Scientist: Two sequences first. The target is a transglycosylase SLT domain-containing protein, perhaps only one domain of it, and the binder is a 79-residue minibinder.

Target sequence: MKRLADLVKDGVLVTIITSSLAGAPNLIKTTDSKFLYDDIFSEDAFKPKYSLFLDKANSKAMPYSGLKEVVDKAFSEVKKPSYITKAVQMARSYVESMDNPNATSPVGARGLQQIMEPSWNDVMGEHSFDSAYDPLLNNIASLKHLDRVDIYLRQNYSGFDELSVAQQQDLMNAAYNGGQGRLKNLGWNIDAMPKETRDYVKRMKDRTLIEELRLYESYNQENTLVNMEIPAYNR

Starting binder: DEELEALKAKFKELVDNVDKSDPDENRKRFREFAKALIKMLRQNPSPENRKELRKLAREFIDFLEFYFEKQSFDYDRDD

Predicted starting complex, target first:
Amino acid sequence: MKRLADLVKDGVLVTIITSSLAGAPNLIKTTDSKFLYDDIFSEDAFKPKYSLFLDKANSKAMPYSGLKEVVDKAFSEVKKPSYITKAVQMARSYVESMDNPNATSPVGARGLQQIMEPSWNDVMGEHSFDSAYDPLLNNIASLKHLDRVDIYLRQNYSGFDELSVAQQQDLMNAAYNGGQGRLKNLGWNIDAMPKETRDYVKRMKDRTLIEELRLYESYNQENTLVNMEIPAYNR
Amino acid sequence: DEELEALKAKFKELVDNVDKSDPDENRKRFREFAKALIKMLRQNPSPENRKELRKLAREFIDFLEFYFEKQSFDYDRDD
């Protein structure tokens, strides 16, 4: 179970926290989230007034809990840039594939993170490209690719380390969609990139905010219930 | 308690004015509201206030899903 401080260290809340007050304390000790999750999310007890507008069925998408588990595991296994948070990775899965692990683009990009075959071969050479549909291997490949792009950004943009985390995320997202070489040739100016890439960066920013809030809310619920139980009921 | 009611009022104002503001201004206000919400949760609120803050957070997430889904549709039509 992740505490709030662990979410900060893992970079889950980076976009919100970089402009927040310093150093939130650990409010809640970790616990087994699976046991408490189903008891907390009674739809009738906690349904927000706007949920009717957001209730959409997508039978091809992975459930949120499964996606979160896969991303957690990939982050534990692969080096990644600190500004590429779990929330960013979950946002990219939504933006790239609508969380569909079987997605294939017209140009052959595959899986949750829409990995192209050359990128796969560069970082996952021991695995067939057919494995790009596996949710875990797809996320591992994505993180390895992002690490390589991070090296490119740091080597070619001398001011990269002086940027805010949000600005570093924006440049990485522009590079991921529009190509790091093109971004460099356009002077690191996202506004000069093609419309598709400018829109991609905006969609990523919007979705990352949602995923940061979702991850924060999920961990806060689980920890609060365990710490607040004075009776034997865990509530 | 007064801070919680002020935060609820800020959310209502944000929602009420969303169609009157340009999208980039709305995004700034969304981030400001998210920061205020997180700040209050970090201040170790009472169990009652924490429950209300969690409810408000879920309402905000649902609102953002609705707003950005609408914006995604508008992006496609502007092409």
């Amino acid at each position: 179970m992740k505490r709030l401080a662990d979410l900060v260290k893992d970079g889950v809340l980076v976009t919100i926290i970089t402009s927040s007050l310093a150093g939130a304390p650990n409010l809640i000790k970790t616990t087994d989230s699976k046991f408490l999750y189903d008891d907390i999310f009674s739809e009738d007890a906690f349904k927000p007034k706007y949920s009717l507008f957001l209730d959409k069925a997508n039978s091809k998408a992975m459930p949120y809990s499964g996606l979160k588990e896969v991303v957690d595991k990939a982050f534990s296994e692969v080096k990644k840039p600190s500004y590429i948070t779990k929330a960013v990775q979950m946002a990219r899965s939504y933006v790239e594939s609508m969380d569909n692990p079987n997605a294939t683009s017209p140009v052959g990009a595959r899986g949750l993170q829409q990995i192209m075959e050359p990128s796969w071969n560069d970082v996952m050479g021991e695995h067939s490209f057919d494995s790009a549909y596996d949710p875990l291997l797809n996320n591992i490949a994505s993180l390895k690719h992002l690490d390589r792009v991070d090296i490119y950004l740091r080597q070619n943009y001398s001011g990269f380390d002086e940027l805010s985390v949000a600005q570093q995320q924006d440049l990485m997202n522009a590079a991921y969609n529009g190509g790091q070489g093109r971004l460099k040739n356009l002077g690191w100016n996202i506004d000069a990139m093609p419309k598709e890439t400018r829109d991609y960066v905006k969609r990523m920013k919007d979705r990352t905010l949602i995923e940061e809030l979702r991850l924060y809310e999920s961990y806060n619920q689980e920890n609060t219930l365990v710490n607040m139980e004075i009776p034997a009921y865990n509530r | 308690d007064e801070e919680l009611e002020a935060l609820k009022a800020k959310f209502k104002e944000l929602v009420d004015n969303v169609d009157k503001s340009d999208p980039d201004e709305n995004r700034k206000r969304f981030r400001e509201f998210a920061k205020a919400l997180i700040k209050m949760l970090r201040q170790n609120p009472s169990p009652e206030n924490r429950k209300e803050l969690r409810k408000l957070a879920r309402e905000f997430i649902d609102f953002l899903e609705f707003y950005f889904e609408k914006q995604s549709f508008d992006y496609d039509r502007d092409d």

Scientist: Where does the binder sit?

Colleague: Mostly on target helices running from D199 to N220, with Y94, K195 and loop residues such as K56 and Y233 nearby. The surface mixes greasy patches (L209, I210, L213, Y216) with charges of both signs (K195, D206, R207, R214, E217). The binder uses its second and third helices. On helix 2, R27 pairs with target D206, while I38 and L41 lie against Y216. On helix 3, F60, I61, L64 and F68 cover the greasy strip, R58 pairs with E217, and E65 pairs with R207 and R214. Both the complexes and the verdicts on binding here are computed predictions, not measurements.

Scientist: The starting design is the incumbent, then. The first mutant carries A34Y. A34 is on the binder's helix 2 and only grazes target L209 and L213. What does the swap do?

Colleague: It scores level with the incumbent, which stays. Y34 makes fuller contact with L209, L213 and E212, and the pose shifts. A larger aromatic ring can cover more surface, but here the extra contact brings no predicted gain.

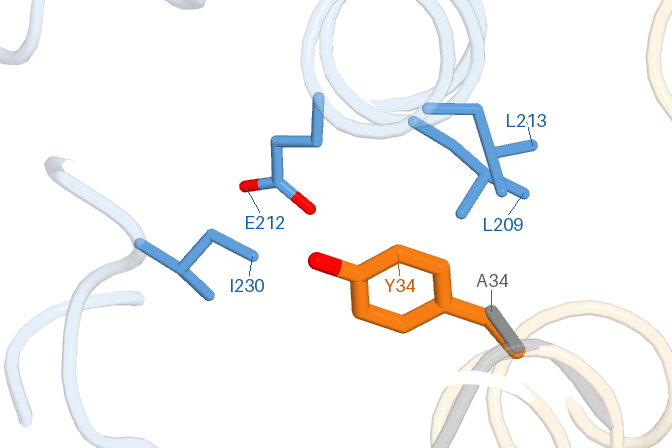
Close-up of A34Y, with the old side chain in gray, the new one in orange and target residues L209, E212, L213 and I230 in blue. Dashes in these pictures mark polar contacts in a single prediction; the discussion ignores those that don't recur across predictions.

Scientist: Next is V15F, on helix 1 of the same incumbent. V15 has no steady contact with the target.

Colleague: Predicted binding is unchanged, so the starting design remains the incumbent. F15 now reaches target I40, and the shifted pose also puts A34 against L213, K35 against Y233 and Y75 against D199. The phenylalanine is bulky and greasy enough to find a partner, yet the added contacts don't register as an improvement.

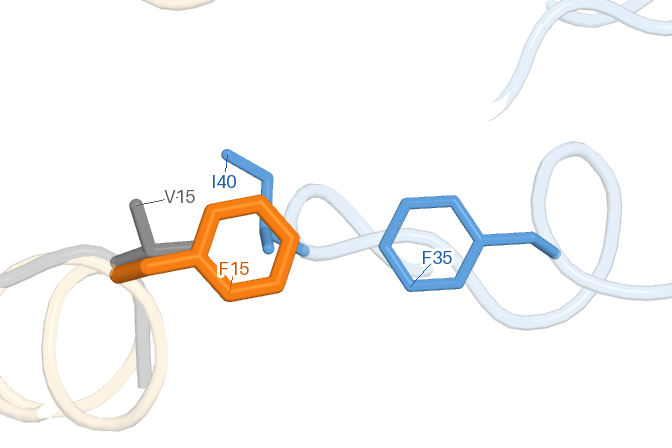
Close-up of V15F, with target residues F35 and I40.

Scientist: Now R54Q, on helix 3. R54 lies against target Q221.

Colleague: This mutant is a better predicted binder and becomes the incumbent. Oddly, Q54 itself touches less firmly, just brushing E217, N220 and Q221. Elsewhere in the shifted pose, V15 meets V8, D16 forms a salt bridge with K9, and Y67 meets L4. The contacts at position 54 don't explain the gain; the new ones elsewhere might contribute, but that is uncertain.

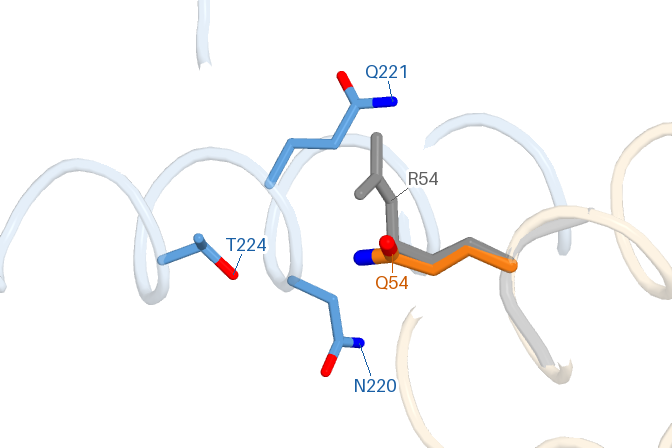
Close-up of R54Q, with target residues N220, Q221 and T224.

Scientist: With Q54 in place, the next swap is R50Q, one turn earlier on helix 3. R50 lightly touches N220 and T224.

Colleague: The modelled interaction is neither stronger nor weaker, and the incumbent holds. Q50 still brushes N220 but leaves T224. The V15 contact with V8 and the D16 salt bridge with K9 both vanish as the pose shifts. Both side chains are polar, which may be why either suits this light contact.

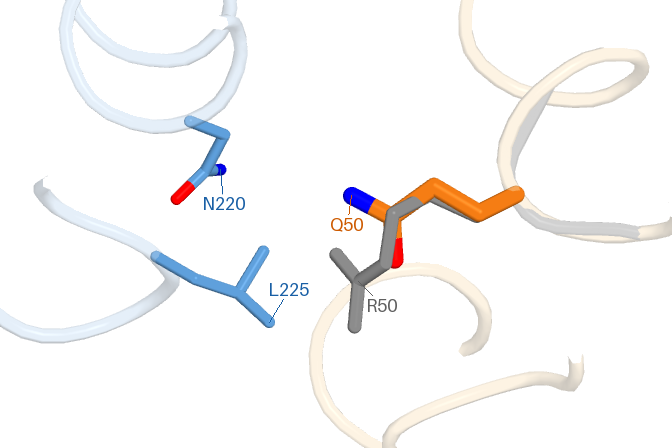
Close-up of R50Q, with target residues N220 and L225.

Scientist: F63N is next, also on helix 3. F63 sits against target L4 and V8.

Colleague: It is predicted to weaken binding by a large margin, and the model no longer places the binder with any confidence. The incumbent stays. Asparagine is smaller and polar, so it probably can't replace phenylalanine's greasy contact with L4 and V8.

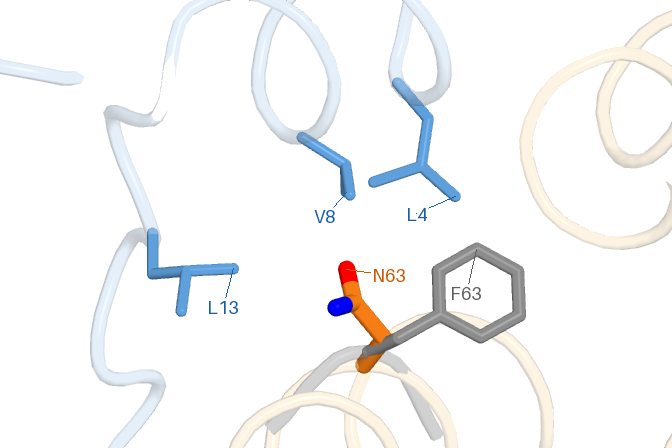
Close-up of F63N, with target residues L4, V8 and L13.

Scientist: A double mutant now: K35T on helix 2 and D76A near the end of helix 3. Neither K35 nor D76 steadily touches the target.

Colleague: It scores about the same, so nothing is carried forward. T35 and A76 don't make steady contacts either, although the pose shifts. With no partner lost or gained at either site, a flat result is unsurprising.

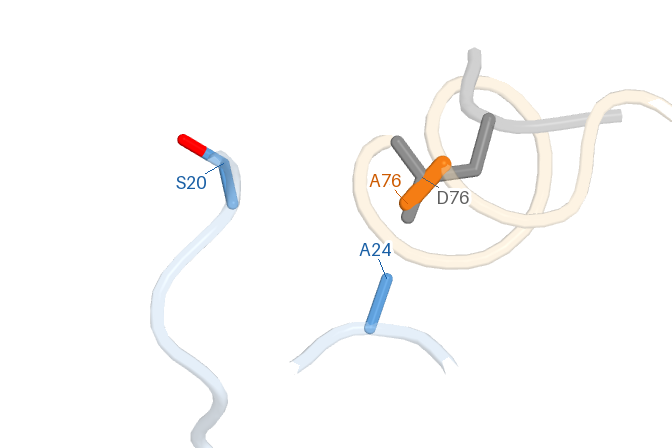
Close-up of D76A, with target residues S20 and A24.

Scientist: The next pair is L41M with D76A. L41 rests on target Y216, and D76 is still without a partner.

Colleague: No predicted change, and the incumbent stands. M41 keeps Y216 and adds N220, while A76 touches nothing steadily. R58 gains contact with E217, but the contacts of V15 with V8, D16 with K9 and Y67 with L4 all disappear. Methionine is also greasy, which probably lets it stand in for leucine against Y216.

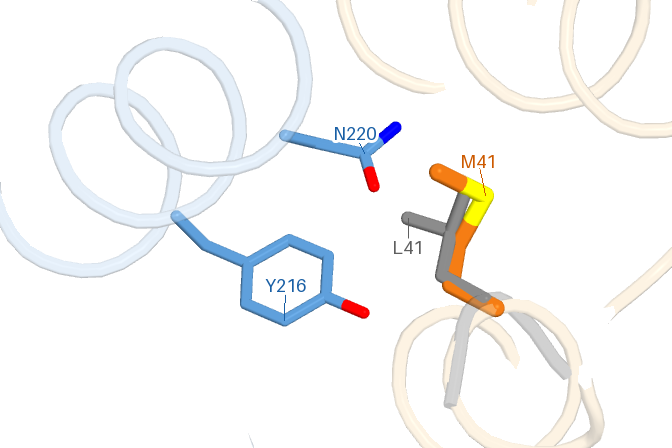
Close-up of L41M, with target residues Y216 and N220.

Scientist: Then R58G plus F73Y, both on helix 3. R58 holds a salt bridge with target E217; F73 has no steady contact.

Colleague: Again it ranks alongside the incumbent, which is kept. G58 merely brushes E217, having no side chain to carry a charge, and Y73 finds no partner. Meanwhile F66 settles against Y50, and Y75 gains a hydrogen bond to D199. Those new contacts may offset the lost salt bridge, but the paired swaps can't settle it.

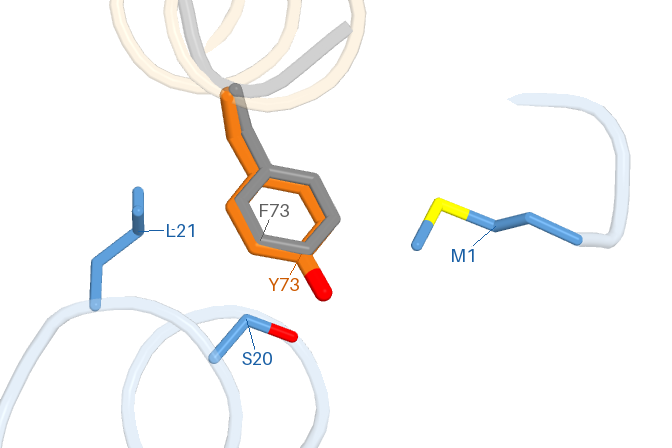
Close-up of F73Y, with target residues M1, S20 and L21.

Scientist: Back to helix 1 for V15H. In this incumbent, V15 touches target A5 and V8.

Colleague: The prediction doesn't move, so V15 stays. H15 has no steady contact. The D16 salt bridge with K9 and the Y67 contact with L4 go too, R58 lies closer against E217, and R31 ends up near K205, a like charge. The V15 contact seems dispensable in the model, perhaps because it lies away from the main helical patch.

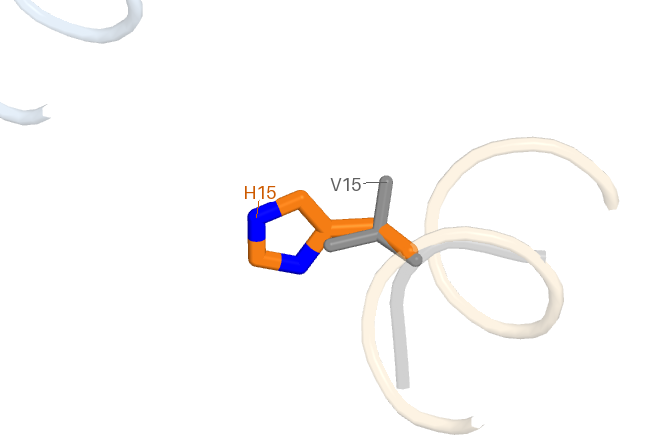
Close-up of V15H, where no target residue is near enough to be drawn.

Scientist: L41I comes next, alone. L41 is against target Y216.

Colleague: Level once more, with no change of incumbent. I41 contacts N220 instead of Y216, and Y67 lets go of L4. Isoleucine is similar to leucine in size and greasiness, a likely reason the swap is tolerated.

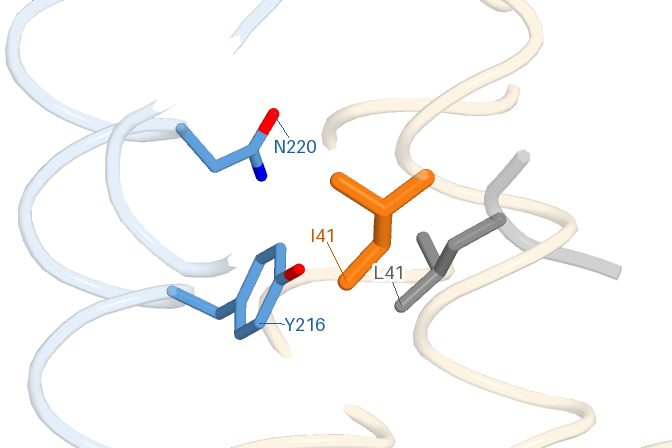
Close-up of L41I, with target residues Y216 and N220.

Scientist: Next, D62L and F63L together. D62 has no steady contact in the incumbent, and F63 sits against target L4 and V8.

Colleague: This one is a poorer predicted binder, and the incumbent stays. L62 gains contact with L36, but L63 only grazes V8 and loses L4. Leucine is greasy but lacks the aromatic ring, which may leave that pocket less well filled. Since the swaps came together, the drop can't be pinned on either.

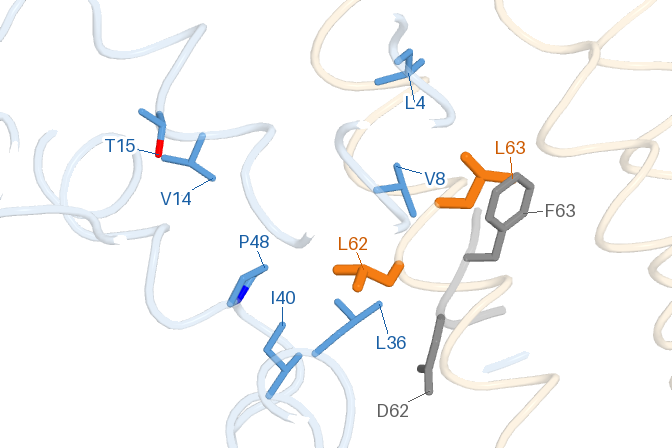
Close-up of D62L and F63L, with target residues L4, V8, V14, T15, L36, I40 and P48.

Scientist: K70A and D79N, then. K70 has no steady contact, and D79, in the end loop, lightly touches target K195.

Colleague: Predicted binding holds steady, and so does the incumbent. A70 grazes L4, while N79 loses K195, perhaps because it no longer carries a negative charge. V15 and F63 now meet F41, while V15 leaves V8, D16 leaves K9 and Y67 leaves L4.

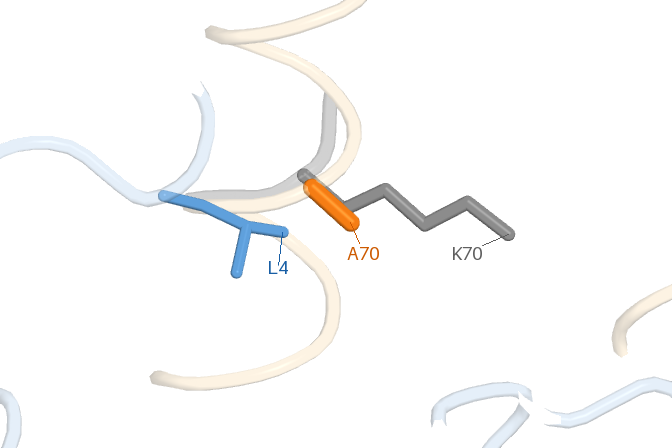
Close-up of K70A, with target residue L4.

Scientist: L41I returns, now with Y75L. L41 touches target Y216, and Y75 brushes K195.

Colleague: The mutant neither gains nor loses in the ranking, so it isn't adopted. This time I41 keeps Y216. L75 lightly touches K195, D199 and R203, and V15 loses V8. Leucine can't hydrogen-bond through its side chain, so its light contact with these charged residues may add little.

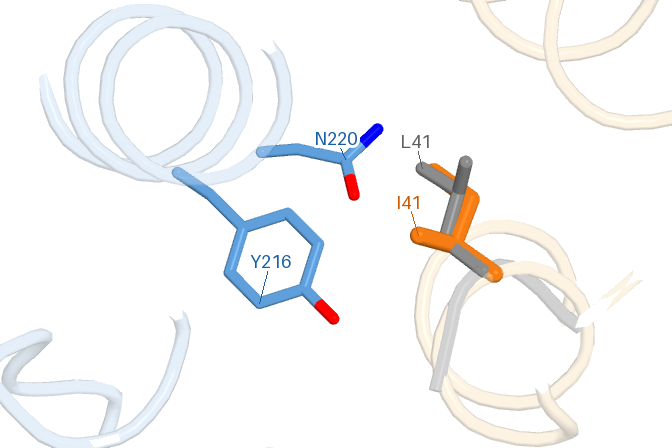
Close-up of L41I, with target residues Y216 and N220.

Scientist: R50Q also returns, paired with A57L on helix 3. R50 lightly touches N220 and T224; A57 touches nothing steadily.

Colleague: The modelled interaction gets much stronger, and this mutant becomes the incumbent. Q50 forms a hydrogen bond to N220, and L57 lies against L213 and E217. I61 also reaches E217, Y75 meets R203, and D78 forms a salt bridge with K195. The contacts of V15, D16 and Y67 with V8, K9 and L4 are gone. R50Q alone was level, so the larger greasy side chain at 57 probably matters, alone or in combination; A57L was never tried by itself.

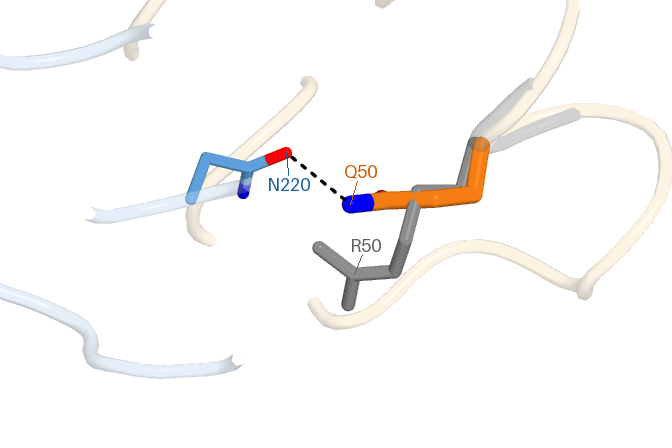
Close-up of R50Q, with target residue N220.

Scientist: Last, L64F on that new incumbent. L64 sits against target L209 and I210.

Colleague: It scores far below the incumbent, which survives. F64 touches D206 and I210 but loses L209, and the binder adopts a different pose. Phenylalanine is greasy too, so its larger ring may simply fit this spot poorly.

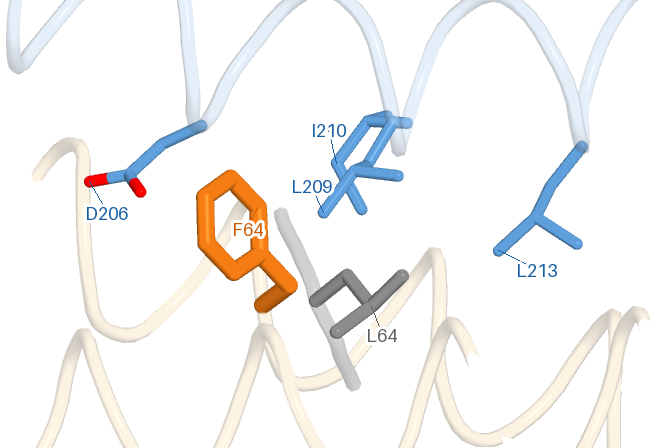
Close-up of L64F, with target residues D206, L209, I210 and L213.

Scientist: So which design finishes on top?

Colleague: The one carrying R54Q, R50Q and A57L. It scores far above the starting design, with a confidently predicted interface.

Final binder: DEELEALKAKFKELVDNVDKSDPDENRKRFREFAKALIKMLRQNPSPENQKELQKLLREFIDFLEFYFEKQSFDYDRDD

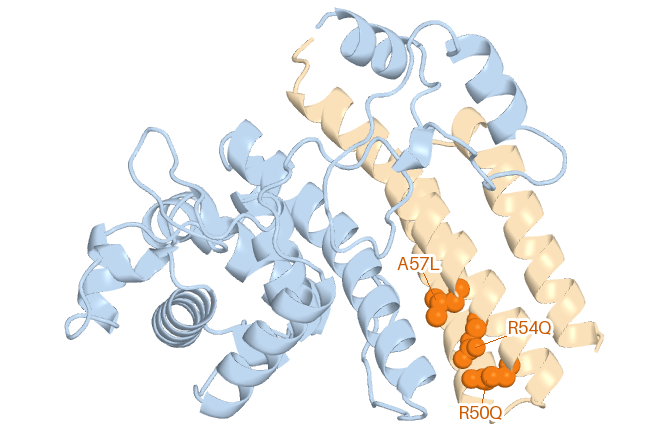
The whole final complex, with the target in pale blue, the binder in pale orange and the side chains that differ from the start as orange spheres.

Scientist: What does this target want from a binder?

Colleague: The predictions favor a greasy stripe along helix 3, facing L209, I210 and L213. L57, F60, I61, L64 and F68 supply it in the final model, with I38 and L41 adding cover from helix 2 around Y216. Keep leucine at 64, since phenylalanine is predicted to do much worse. Position 41 is more forgiving: methionine and isoleucine both hold level.

Scientist: And the charged and polar positions?

Colleague: Match charges around the stripe: R27 with D206, E65 with R207, E69 with K56 and D78 with K195. Those pairs are seen in the model but were never tested by swaps. R58 pairs with E217, yet a mutant lacking it held level, so it may not be essential. Glutamine suits 50 and 54, where both side chains hydrogen-bond to N220 in the final model. R54Q helped on its own; R50Q did not.

Scientist: What should be avoided?

Colleague: A polar residue at 63, above all. Asparagine there is predicted to be very damaging, and leucine came with a loss too, though D62L was changed alongside it. Don't count contacts as gains in themselves, either: A34Y and V15F added some without improving the prediction, and the best design did without V15's contact with V8.